The target is an HD-GYP domain-containing protein from Bacillaceae, and the sequence here may be a single domain of it. The site combines loops and adjoining helices, with basic, acidic and nonpolar side chains. The binder is an antibody Fv. All structures and binding effects below are computed, and none has been measured.

Target sequence: MYFTIYCFTLFSNIENNGILDCVLYHHERFDGRGYPNQLKGNDIPLSARIIAIVDSYDAMTSKRLYRNEFTKEEALNEIKKHKGTQFDPEIAEVFINIIGEELTFH

Starting Fv: VH: EVQLVQSGAEVKKPGSSVKVSCKASGYTFTDANINWVRQAPGQGLEWMGEIAPEYDQTFYAQKFQGRVTITADKSTSTAYMELSSLRSEDTAVYYCARSGPPFLSNDAMDYWGQGTTVTVSS VL: DIQMTQSPSSLSASVGDRVTITCRISENIYYALAWYQQKPGKAPKLLIYAADDLEDGVPSRFSGSGSGTDFTLTISSLQPEDFATYYCQHWSGNPLTFGQGTKLEIK

Folding the sequences together gives this model.
């Protein structure tokens, strides 16, 4: 539910196909081992590279029937460990820094 | 407990093909990838390819492209590797190995089959 | 192609010794590296994943370190059952590759 809302909210006003790119390609991996087209690196649309990280973080920090939720620190460590494979390493670093600053303010 | 059980040893002639099976149990088959790794006598490990069963998506090492076919049968939780145009250099132990799911995955291989010896002799 | 160099190719050591094995990668692979142990006639066994994460059931004397291009496996106090061949493996890009192996023998 939230994934589609994020795509629409974040990208509907930036590019003609930003929402479509997000929906179609957010399961592509930065290393080219994803789907549907095995796009690699910057061939993956920027919106899809951003949402891949956000969606994974949300999934890790949410309760699921088949696994315990991660703490925010555990989720950020998993994102860090997947830089350059699943995730764009530059976008992942920015994401980790933003969320990490939120954790330290309190 | 996770188990990967492979088919038995095979003796093949040059130019023929071999199909090795790998039956998975102890987890949801579509939650992980199956890799194929071989080891020639006295040699190191060589990755051949993998399949993501949920998406029927395969990836092959360039060296084997055109000779190897990896498939999965979700109804029997079984992966297969078929290697064609066999040569004596293909004599090896062939392993299947599980790696992490498409999400949050790393490709470290946490569970391995027992290995299948394939001997190619003229 | 990503090149991996595992060092040393062989090593002799005594029970109780601290042992280090290195894996050097030609490109930055961040944390995309694992370490395996293999005994003769057996399938490899995962020891360390994501550079430094210890696999469940692996003794704490095994540790991994490093990121980027230089990675190390350490055995802090060698036990008799640790004499084996060790491999590093990366999964940054396609194909995945293994290092050539390090054979650890009794001195």
């Amino acid at each position: 539910m939230y994934f589609t809302i994020y795509c629409f909210t974040l990208f509907s006003n930036i590019e003609n196909n930003g929402i479509l790119d997000c929906v179609l390609y957010h399961h592509e991996r930065f290393d080219g081992r994803g789907y549907p087209n095995q796009l690699k690196g910057n061939d993956i649309p920027l919106s899809a590279r951003i949402i891949a990280i956000v969606d994974s973080y949300d999934a890790m920090t949410s309760k699921r029937l088949y696994r315990n939720e991660f703490t925010k620190e555990e989720a950020l460590n998993e994102i860090k460990k997947h830089k350059g494979t699943q995730f764009d390493p530059e976008i992942a670093e920015v994401f980790i820094n933003i969320i990490g600053e939120e954790l330290t303010f309190h | 407990e996770v188990q990967l059980v492979q088919s038995g040893a095979e003796v093949k002639k040059p130019g023929s093909s071999v199909k090795v099976s790998c039956k998975a149990s102890g987890y949801t088959f579509t939650d992980a990838n199956i890799n194929w790794v071989r080891q020639a006598p006295g040699q190191g490990l060589e990755w051949m390819g993998e399949i993501a069963p949920e998406y029927d998506q395969t990836f092959y090492a360039q060296k084997f492209q055109g000779r190897v076919t990896i498939t999965a049968d979700k109804s029997t939780s079984t992966a297969y590797m078929e290697l064609s145009s066999l040569r004596s250099e293909d004599t090896a132990v062939y392993y299947c190995a599980r790696s992490g799911p498409p999400f949050l995955s790393n490709d470290a291989m946490d569970y391995w089959g027992q290995g299948t010896t394939v001997t190619v002799s003229s | 192609d990503i090149q991996m160099t595992q060092s040393p190719s062989s090593l002799s050591a005594s029970v109780g010794d601290r042992v280090t094995i290195t894996c050097r990668i030609s490109e930055n692979i961040y944390y995309a590296l694992a370490w395996y142990q293999q005994k003769p006639g057996k399938a490899p066994k995962l020891l360390i994943y994501a550079a430094d994460d210890l696999e469940d059931g692996v003794p704490s004397r095994f540790s991994g370190s490093g990121s980027g291009t230089d990675f190390t496996l350490t055995i802090s106090s060698l036990q008799p059952e640790d004499f084996a061949t060790y491999y590093c493996q990366h999964w940054s890009g396609n194909p995945l590759t293994f290092g050539q192996g390090t054979k650890l023998e009794i001195k």

Numbering runs sequentially along each chain, without an antibody numbering scheme. Binder residues are marked VH or VL, and unmarked residues are the target's. At the start, VH mainly faces the loop region from Arg29 to Gln38 and reaches Met60 and His82, while VL mainly covers Lys80 to Pro89. Each trial makes one swap in the running best, initially the starting Fv, and is compared with it.

Trial 1. Would you keep the VH Asn106Gly variant, altered in CDR-H3, or drop it?

Result: Either way; predicted binding hardly shifts. The asparagine only grazes His82, and glycine has no lasting contact with the target, so there seems to be little to lose. The running best keeps VH Asn106.

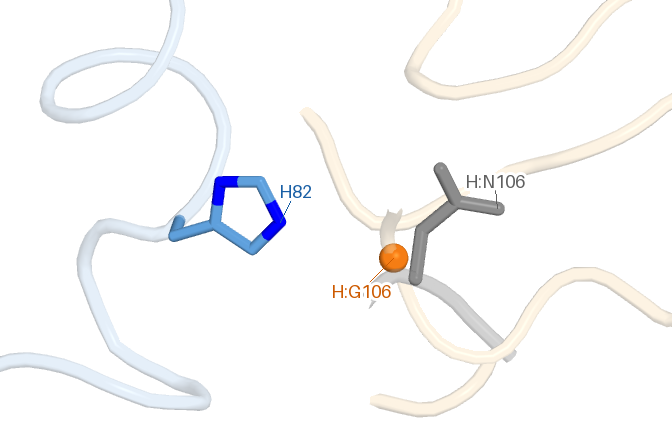
VH Asn106Gly beside His82, with the old side chain gray, the new one orange and target residues blue, as in all the close-ups. Each close-up shows one of several predicted models, with close polar atoms joined by dashes; only those that persist from model to model count as bonds in the text.

Trial 2. Verdict on VH Tyr55Leu, in CDR-H2?

Result: Predicted to be detrimental. The tyrosine rests against Tyr35, which leucine scarcely reaches. Across the interface, VL Ala32 gains contact with Thr85, but the VL Tyr30–Pro89 and VL Tyr31–Lys80 packing is lost, as is the backbone hydrogen bond from VL Ala50 to Lys81. A broad aromatic ring probably supports the whole Fv's position better than a shorter aliphatic group. The tyrosine stays.

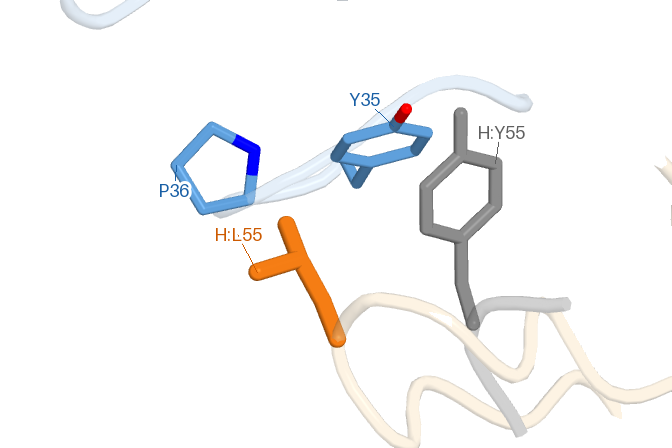
VH Tyr55Leu with Tyr35 and Pro36.

Trial 3. Classify the effect of VH Leu104Ile, in CDR-H3, on binding as increased, decreased or unchanged.

Result: Essentially unchanged in the model. Leucine lies against Met60 and makes a backbone hydrogen bond to His82. Isoleucine lacks that bond but nestles against both residues, suggesting that either shape can supply the nonpolar bulk. Leucine is retained.

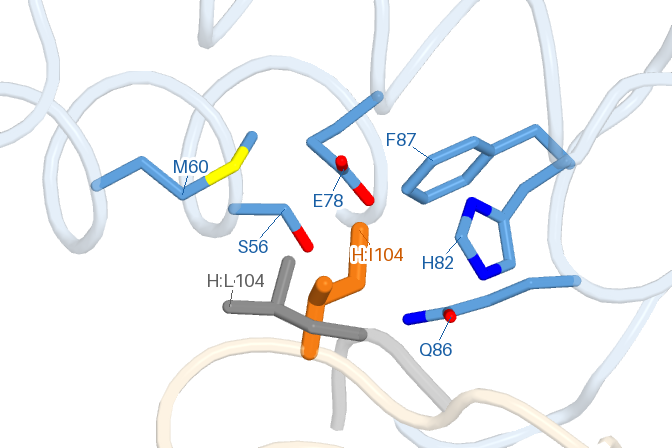
VH Leu104Ile among target residues including Met60, Glu78, His82 and Phe87.

Trial 4. Would you keep or drop VH Glu50Gln, in CDR-H2?

Result: Either way; computed binding is about the same. The salt bridge to Arg33 becomes a hydrogen bond. An amide can still accept a bond from arginine, and here that appears to serve as well as the charge. The running best is unchanged.

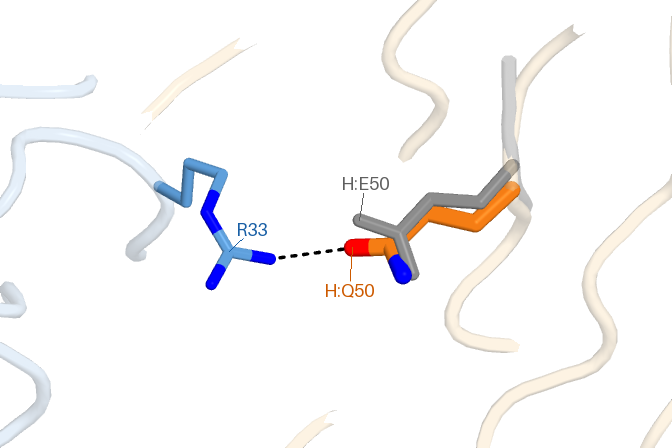
VH Glu50Gln with Arg33.

Trial 5. Verdict on VL Asp52Ser, in CDR-L2?

Result: Detrimental, according to the prediction. Here too a salt bridge becomes a hydrogen bond, this time to Lys81. The lysine probably benefits from a full negative charge, even with VL Asp53 also paired to it, and a hydroxyl is a poorer substitute. The aspartate stays.

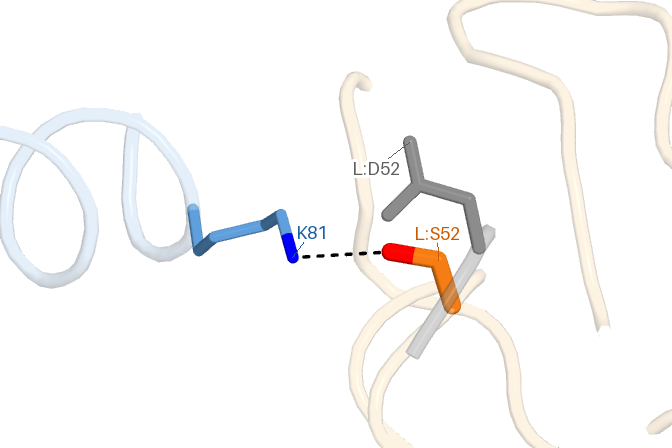
VL Asp52Ser with Lys81.

Trial 6. Does VL Ser92Asn, in CDR-L3, leave binding increased, decreased or unchanged?

Result: Predicted to be about unchanged. Serine just brushes Gly84 and Thr85, whereas asparagine hydrogen-bonds to the Gly84 backbone and leans on Thr85. VH Phe103 also gains contact with Met60, and VH Leu104 with Glu78 and Phe87. The contacts do not explain why these additions bring no benefit, and serine is retained.

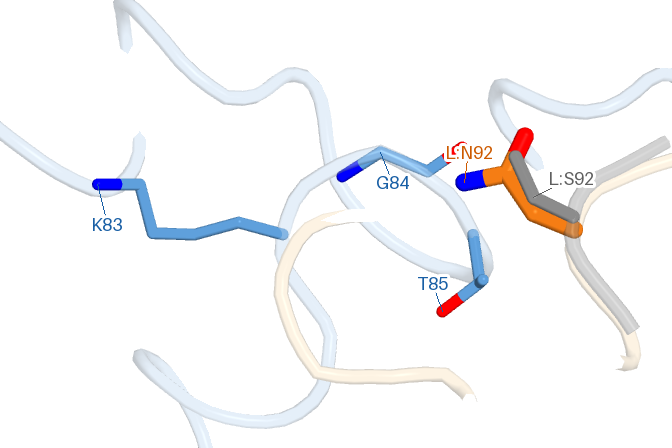
VL Ser92Asn with Lys83, Gly84 and Thr85.

Trial 7. Would you keep the VL Gly93Tyr variant, altered in CDR-L3, or drop it?

Result: Drop it; modelled binding suffers. Glycine has only glancing contact with Asp31 and Arg33, and the ring adds just a similar touch on Lys40. The backbone hydrogen bond of VH Ser105 moves from His82 to Arg29, and VH Phe103 meets Met60. The tyrosine may disturb a loop shape that glycine allows, without finding a surface to settle on.

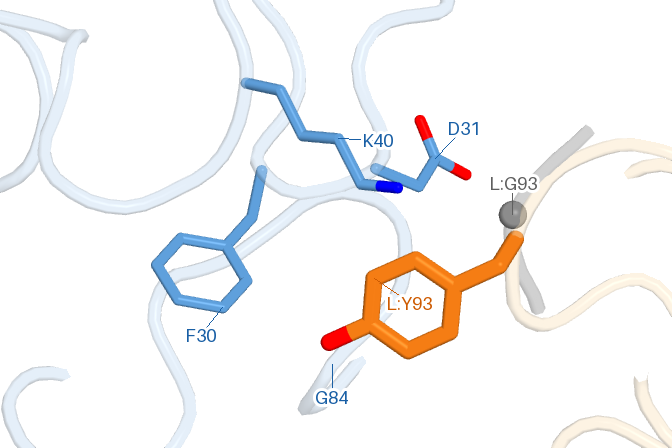
VL Gly93Tyr with Phe30, Asp31, Lys40 and Gly84.

Trial 8. Verdict on VH Pro53Leu, in CDR-H2?

Result: Predicted to be beneficial. Neither residue holds a contact with the target, so the effect is presumably indirect. Nearby VH Tyr55 gains a hydrogen bond to the Arg33 backbone and packing against Gly34. VH Phe103 also meets Ser56, while VL Leu96 leaves Arg33. Removing proline's backbone constraint may let CDR-H2 seat its tyrosine more closely. This variant becomes the running best.

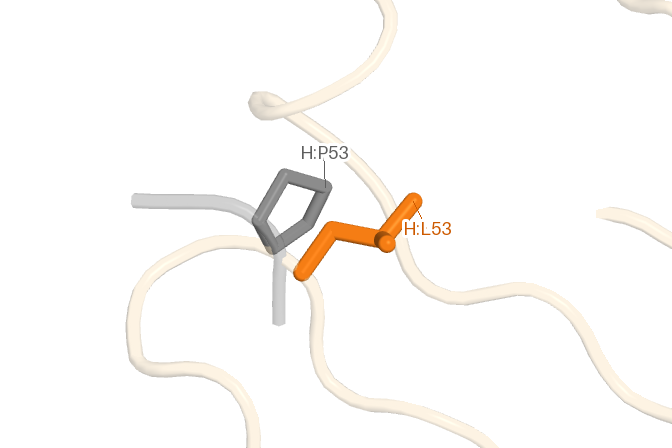
VH Pro53Leu, with no target residue near enough to draw.

Trial 9. Classify the effect of VL Trp91Tyr, in CDR-L3, as increased, decreased or unchanged binding.

Result: Increased, as computed. Tryptophan presses against Thr85, while the smaller tyrosine only skims Thr85 and Asp31. VH Leu104 also loses its backbone hydrogen bond to His82 and its contact with Phe87. These losses do not account for the improvement, though a smaller ring might fit more easily among the binder's own loops. The swap joins VH Pro53Leu in the running best.

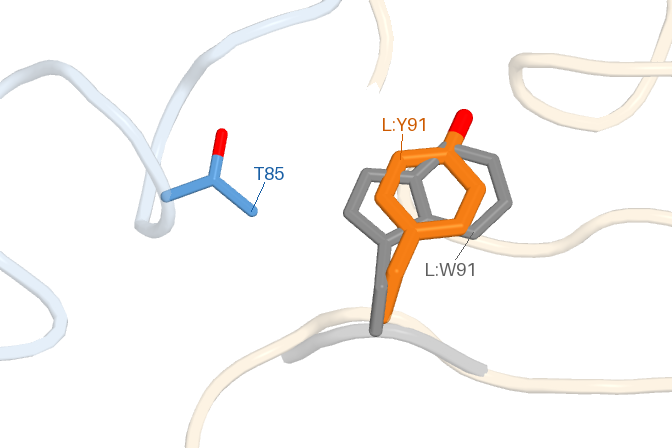
VL Trp91Tyr with Thr85.

Trial 10. Would you keep or drop VH Glu50Asp, in CDR-H2?

Result: Keep it; predicted binding improves. Both acids form a salt bridge with Arg33, but with aspartate in place, VL Asn94 also hydrogen-bonds to that arginine and lies against it. The shorter side chain may hold Arg33 where both chains can reach it. Since glutamine matched glutamate earlier, geometry is a likelier explanation than charge alone. The running best now includes VH Asp50.

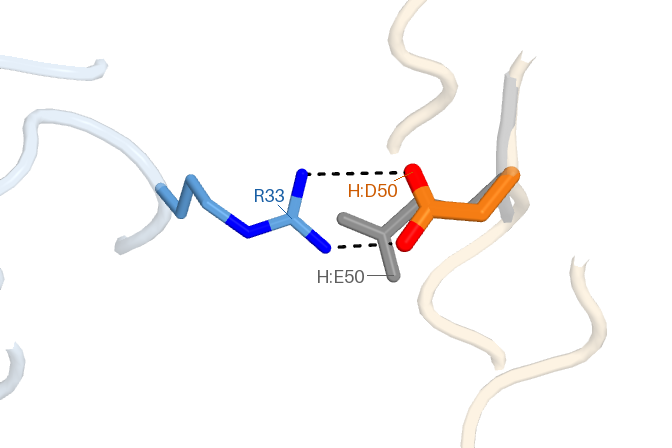
VH Glu50Asp with Arg33.

Trial 11. Verdict on VH Ser105Glu, in CDR-H3?

Result: Detrimental in the model. In the running best, this serine makes only light contact with His82 and Gln86. Glutamate gains a backbone hydrogen bond to His82, but VH Asp107 loses its salt bridge to Arg33. A second acid so near that aspartate may rearrange the loop, at a cost the new bond cannot repay. Serine stays.

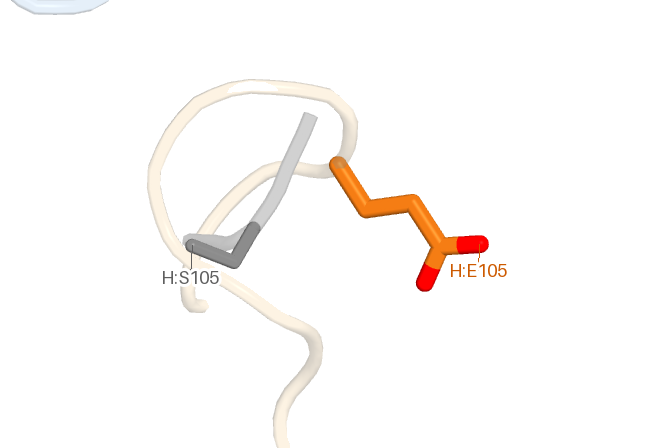
VH Ser105Glu, with no target residue within drawing range.

Trial 12. Is binding increased, decreased or unchanged by VL Asn94Tyr, in CDR-L3?

Result: Greatly decreased, by prediction. Tyrosine still lies against Arg33 but loses the asparagine's hydrogen bond to it. VH Phe59 also loses its packing against Arg33 and Gln38. The large ring probably crowds the group around the arginine, removing a polar partner and displacing a neighbour at once. The swap is discarded.

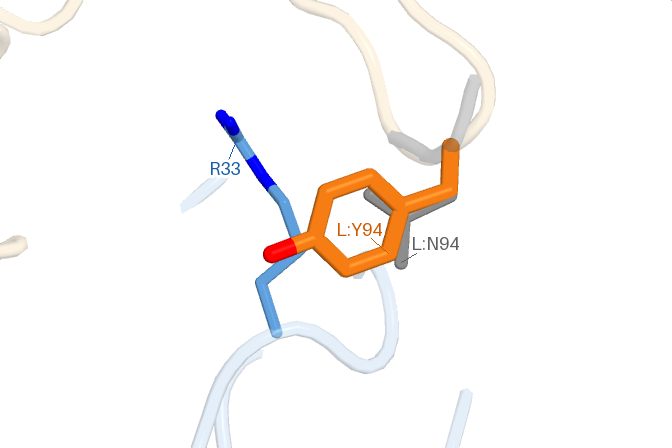
VL Asn94Tyr with Arg33.

Trial 13. Would you keep the VL Ser92Tyr variant, altered in CDR-L3, or drop it?

Result: Drop it; binding is expected to suffer. Serine now grazes Asp31, Gly84 and Thr85, while tyrosine sits against Gly84. No firm contact is lost, so the cause is unclear. As asparagine was tolerated earlier, this position may accept a modest polar group more readily than a ring.

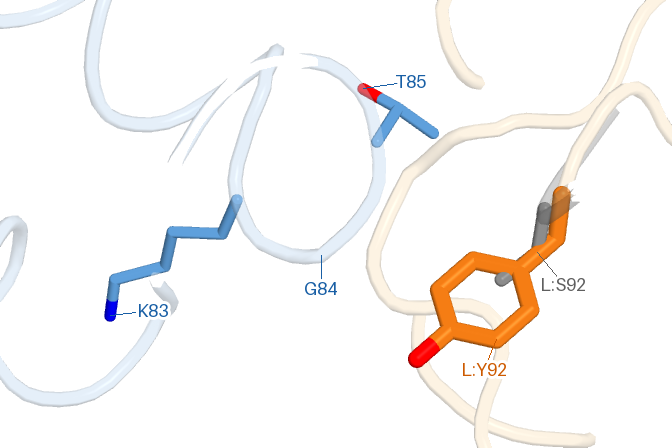
VL Ser92Tyr with Lys83, Gly84 and Thr85.

Trial 14. Verdict on VH Asp107Trp, in CDR-H3?

Result: Computed to be detrimental. Aspartate forms a salt bridge with Arg33 but sits close to the like-charged Asp31. Tryptophan removes that repulsion, hydrogen-bonds to Asp31 and lies against Arg29 and Arg33. These gains apparently fail to offset the lost salt bridge, in agreement with trial 11. The aspartate stays.

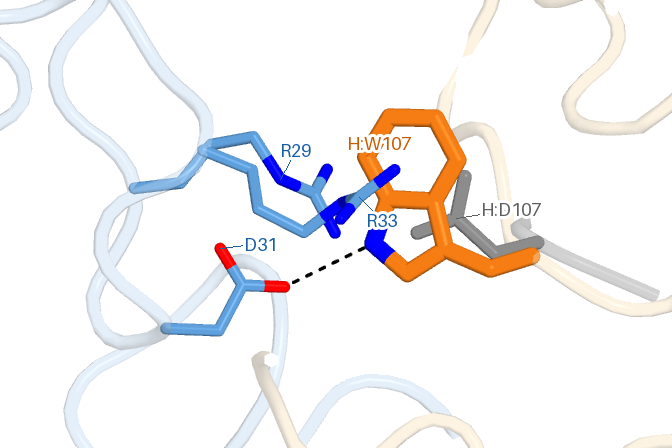
VH Asp107Trp with Arg29, Asp31 and Arg33.

Trial 15. Classify the effect of VH Asp50Ser, in CDR-H2, as increased, decreased or unchanged binding.

Result: Decreased in the prediction. Serine makes no lasting target contact, so the salt bridge to Arg33 disappears, and the hydrogen bond from VL Asn94 goes with it. Arg33 gains packing from VH Asp107 and a backbone hydrogen bond from VL Tyr91, which seem insufficient. Aspartate, glutamate and glutamine all engage the arginine, whereas serine is probably too short. VH Asp50 is retained.

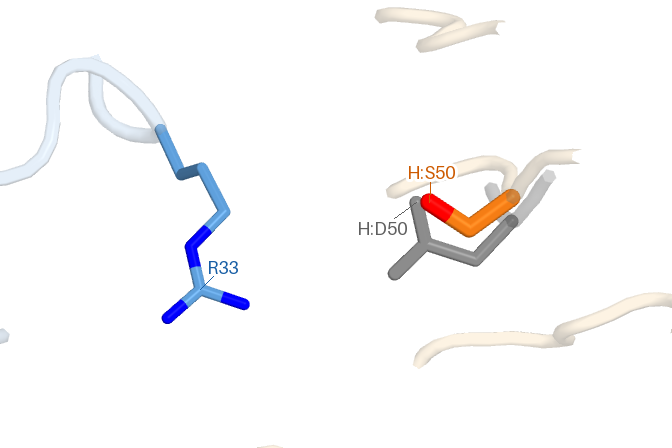
VH Asp50Ser with Arg33.

The best design overall carries VH Pro53Leu, VL Trp91Tyr and VH Glu50Asp. It is predicted to bind far better than the starting Fv, and its interface is modelled with confidence.

Final Fv: VH: EVQLVQSGAEVKKPGSSVKVSCKASGYTFTDANINWVRQAPGQGLEWMGDIALEYDQTFYAQKFQGRVTITADKSTSTAYMELSSLRSEDTAVYYCARSGPPFLSNDAMDYWGQGTTVTVSS VL: DIQMTQSPSSLSASVGDRVTITCRISENIYYALAWYQQKPGKAPKLLIYAADDLEDGVPSRFSGSGSGTDFTLTISSLQPEDFATYYCQHYSGNPLTFGQGTKLEIK

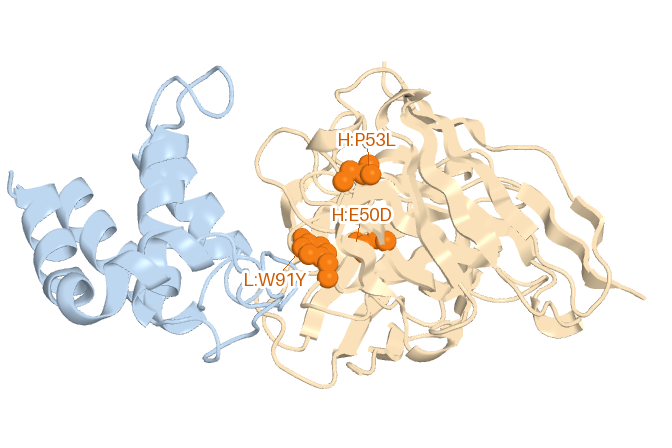
The final complex, with the target pale blue, the binder pale orange and the side chains that differ from the start as orange spheres.

The predictions favor a binder that surrounds Arg33 with well-placed polar partners: a short acid at VH 50, another acid at VH 107 and a compact hydrogen-bonding side chain at VL 94. Beside them, the ring of VH Tyr55 covers Gly34 and Tyr35, VH Phe59 lies against Arg33 and Gln38, and VH Gln57 hydrogen-bonds to Gln38. A second charged centre, Lys81, favors an acid at VL 52. VL Asp53 and VL Ala50 also engage that lysine, and VL Tyr30 and VL Tyr31 cover the surrounding surface, though these positions are untested. Against Met60, either leucine or isoleucine serves at VH 104.

The models also prefer leucine to proline at VH 53 and tyrosine to tryptophan at VL 91, although neither grips the target directly. They disfavor tyrosine at VL 92, 93 or 94, most strongly at 94, along with glutamate at VH 105, leucine at VH 55, and serine or tryptophan in place of the acids tested. On this target, extra contacts alone do not ensure better predicted binding, especially when they come at the expense of the partners holding Arg33.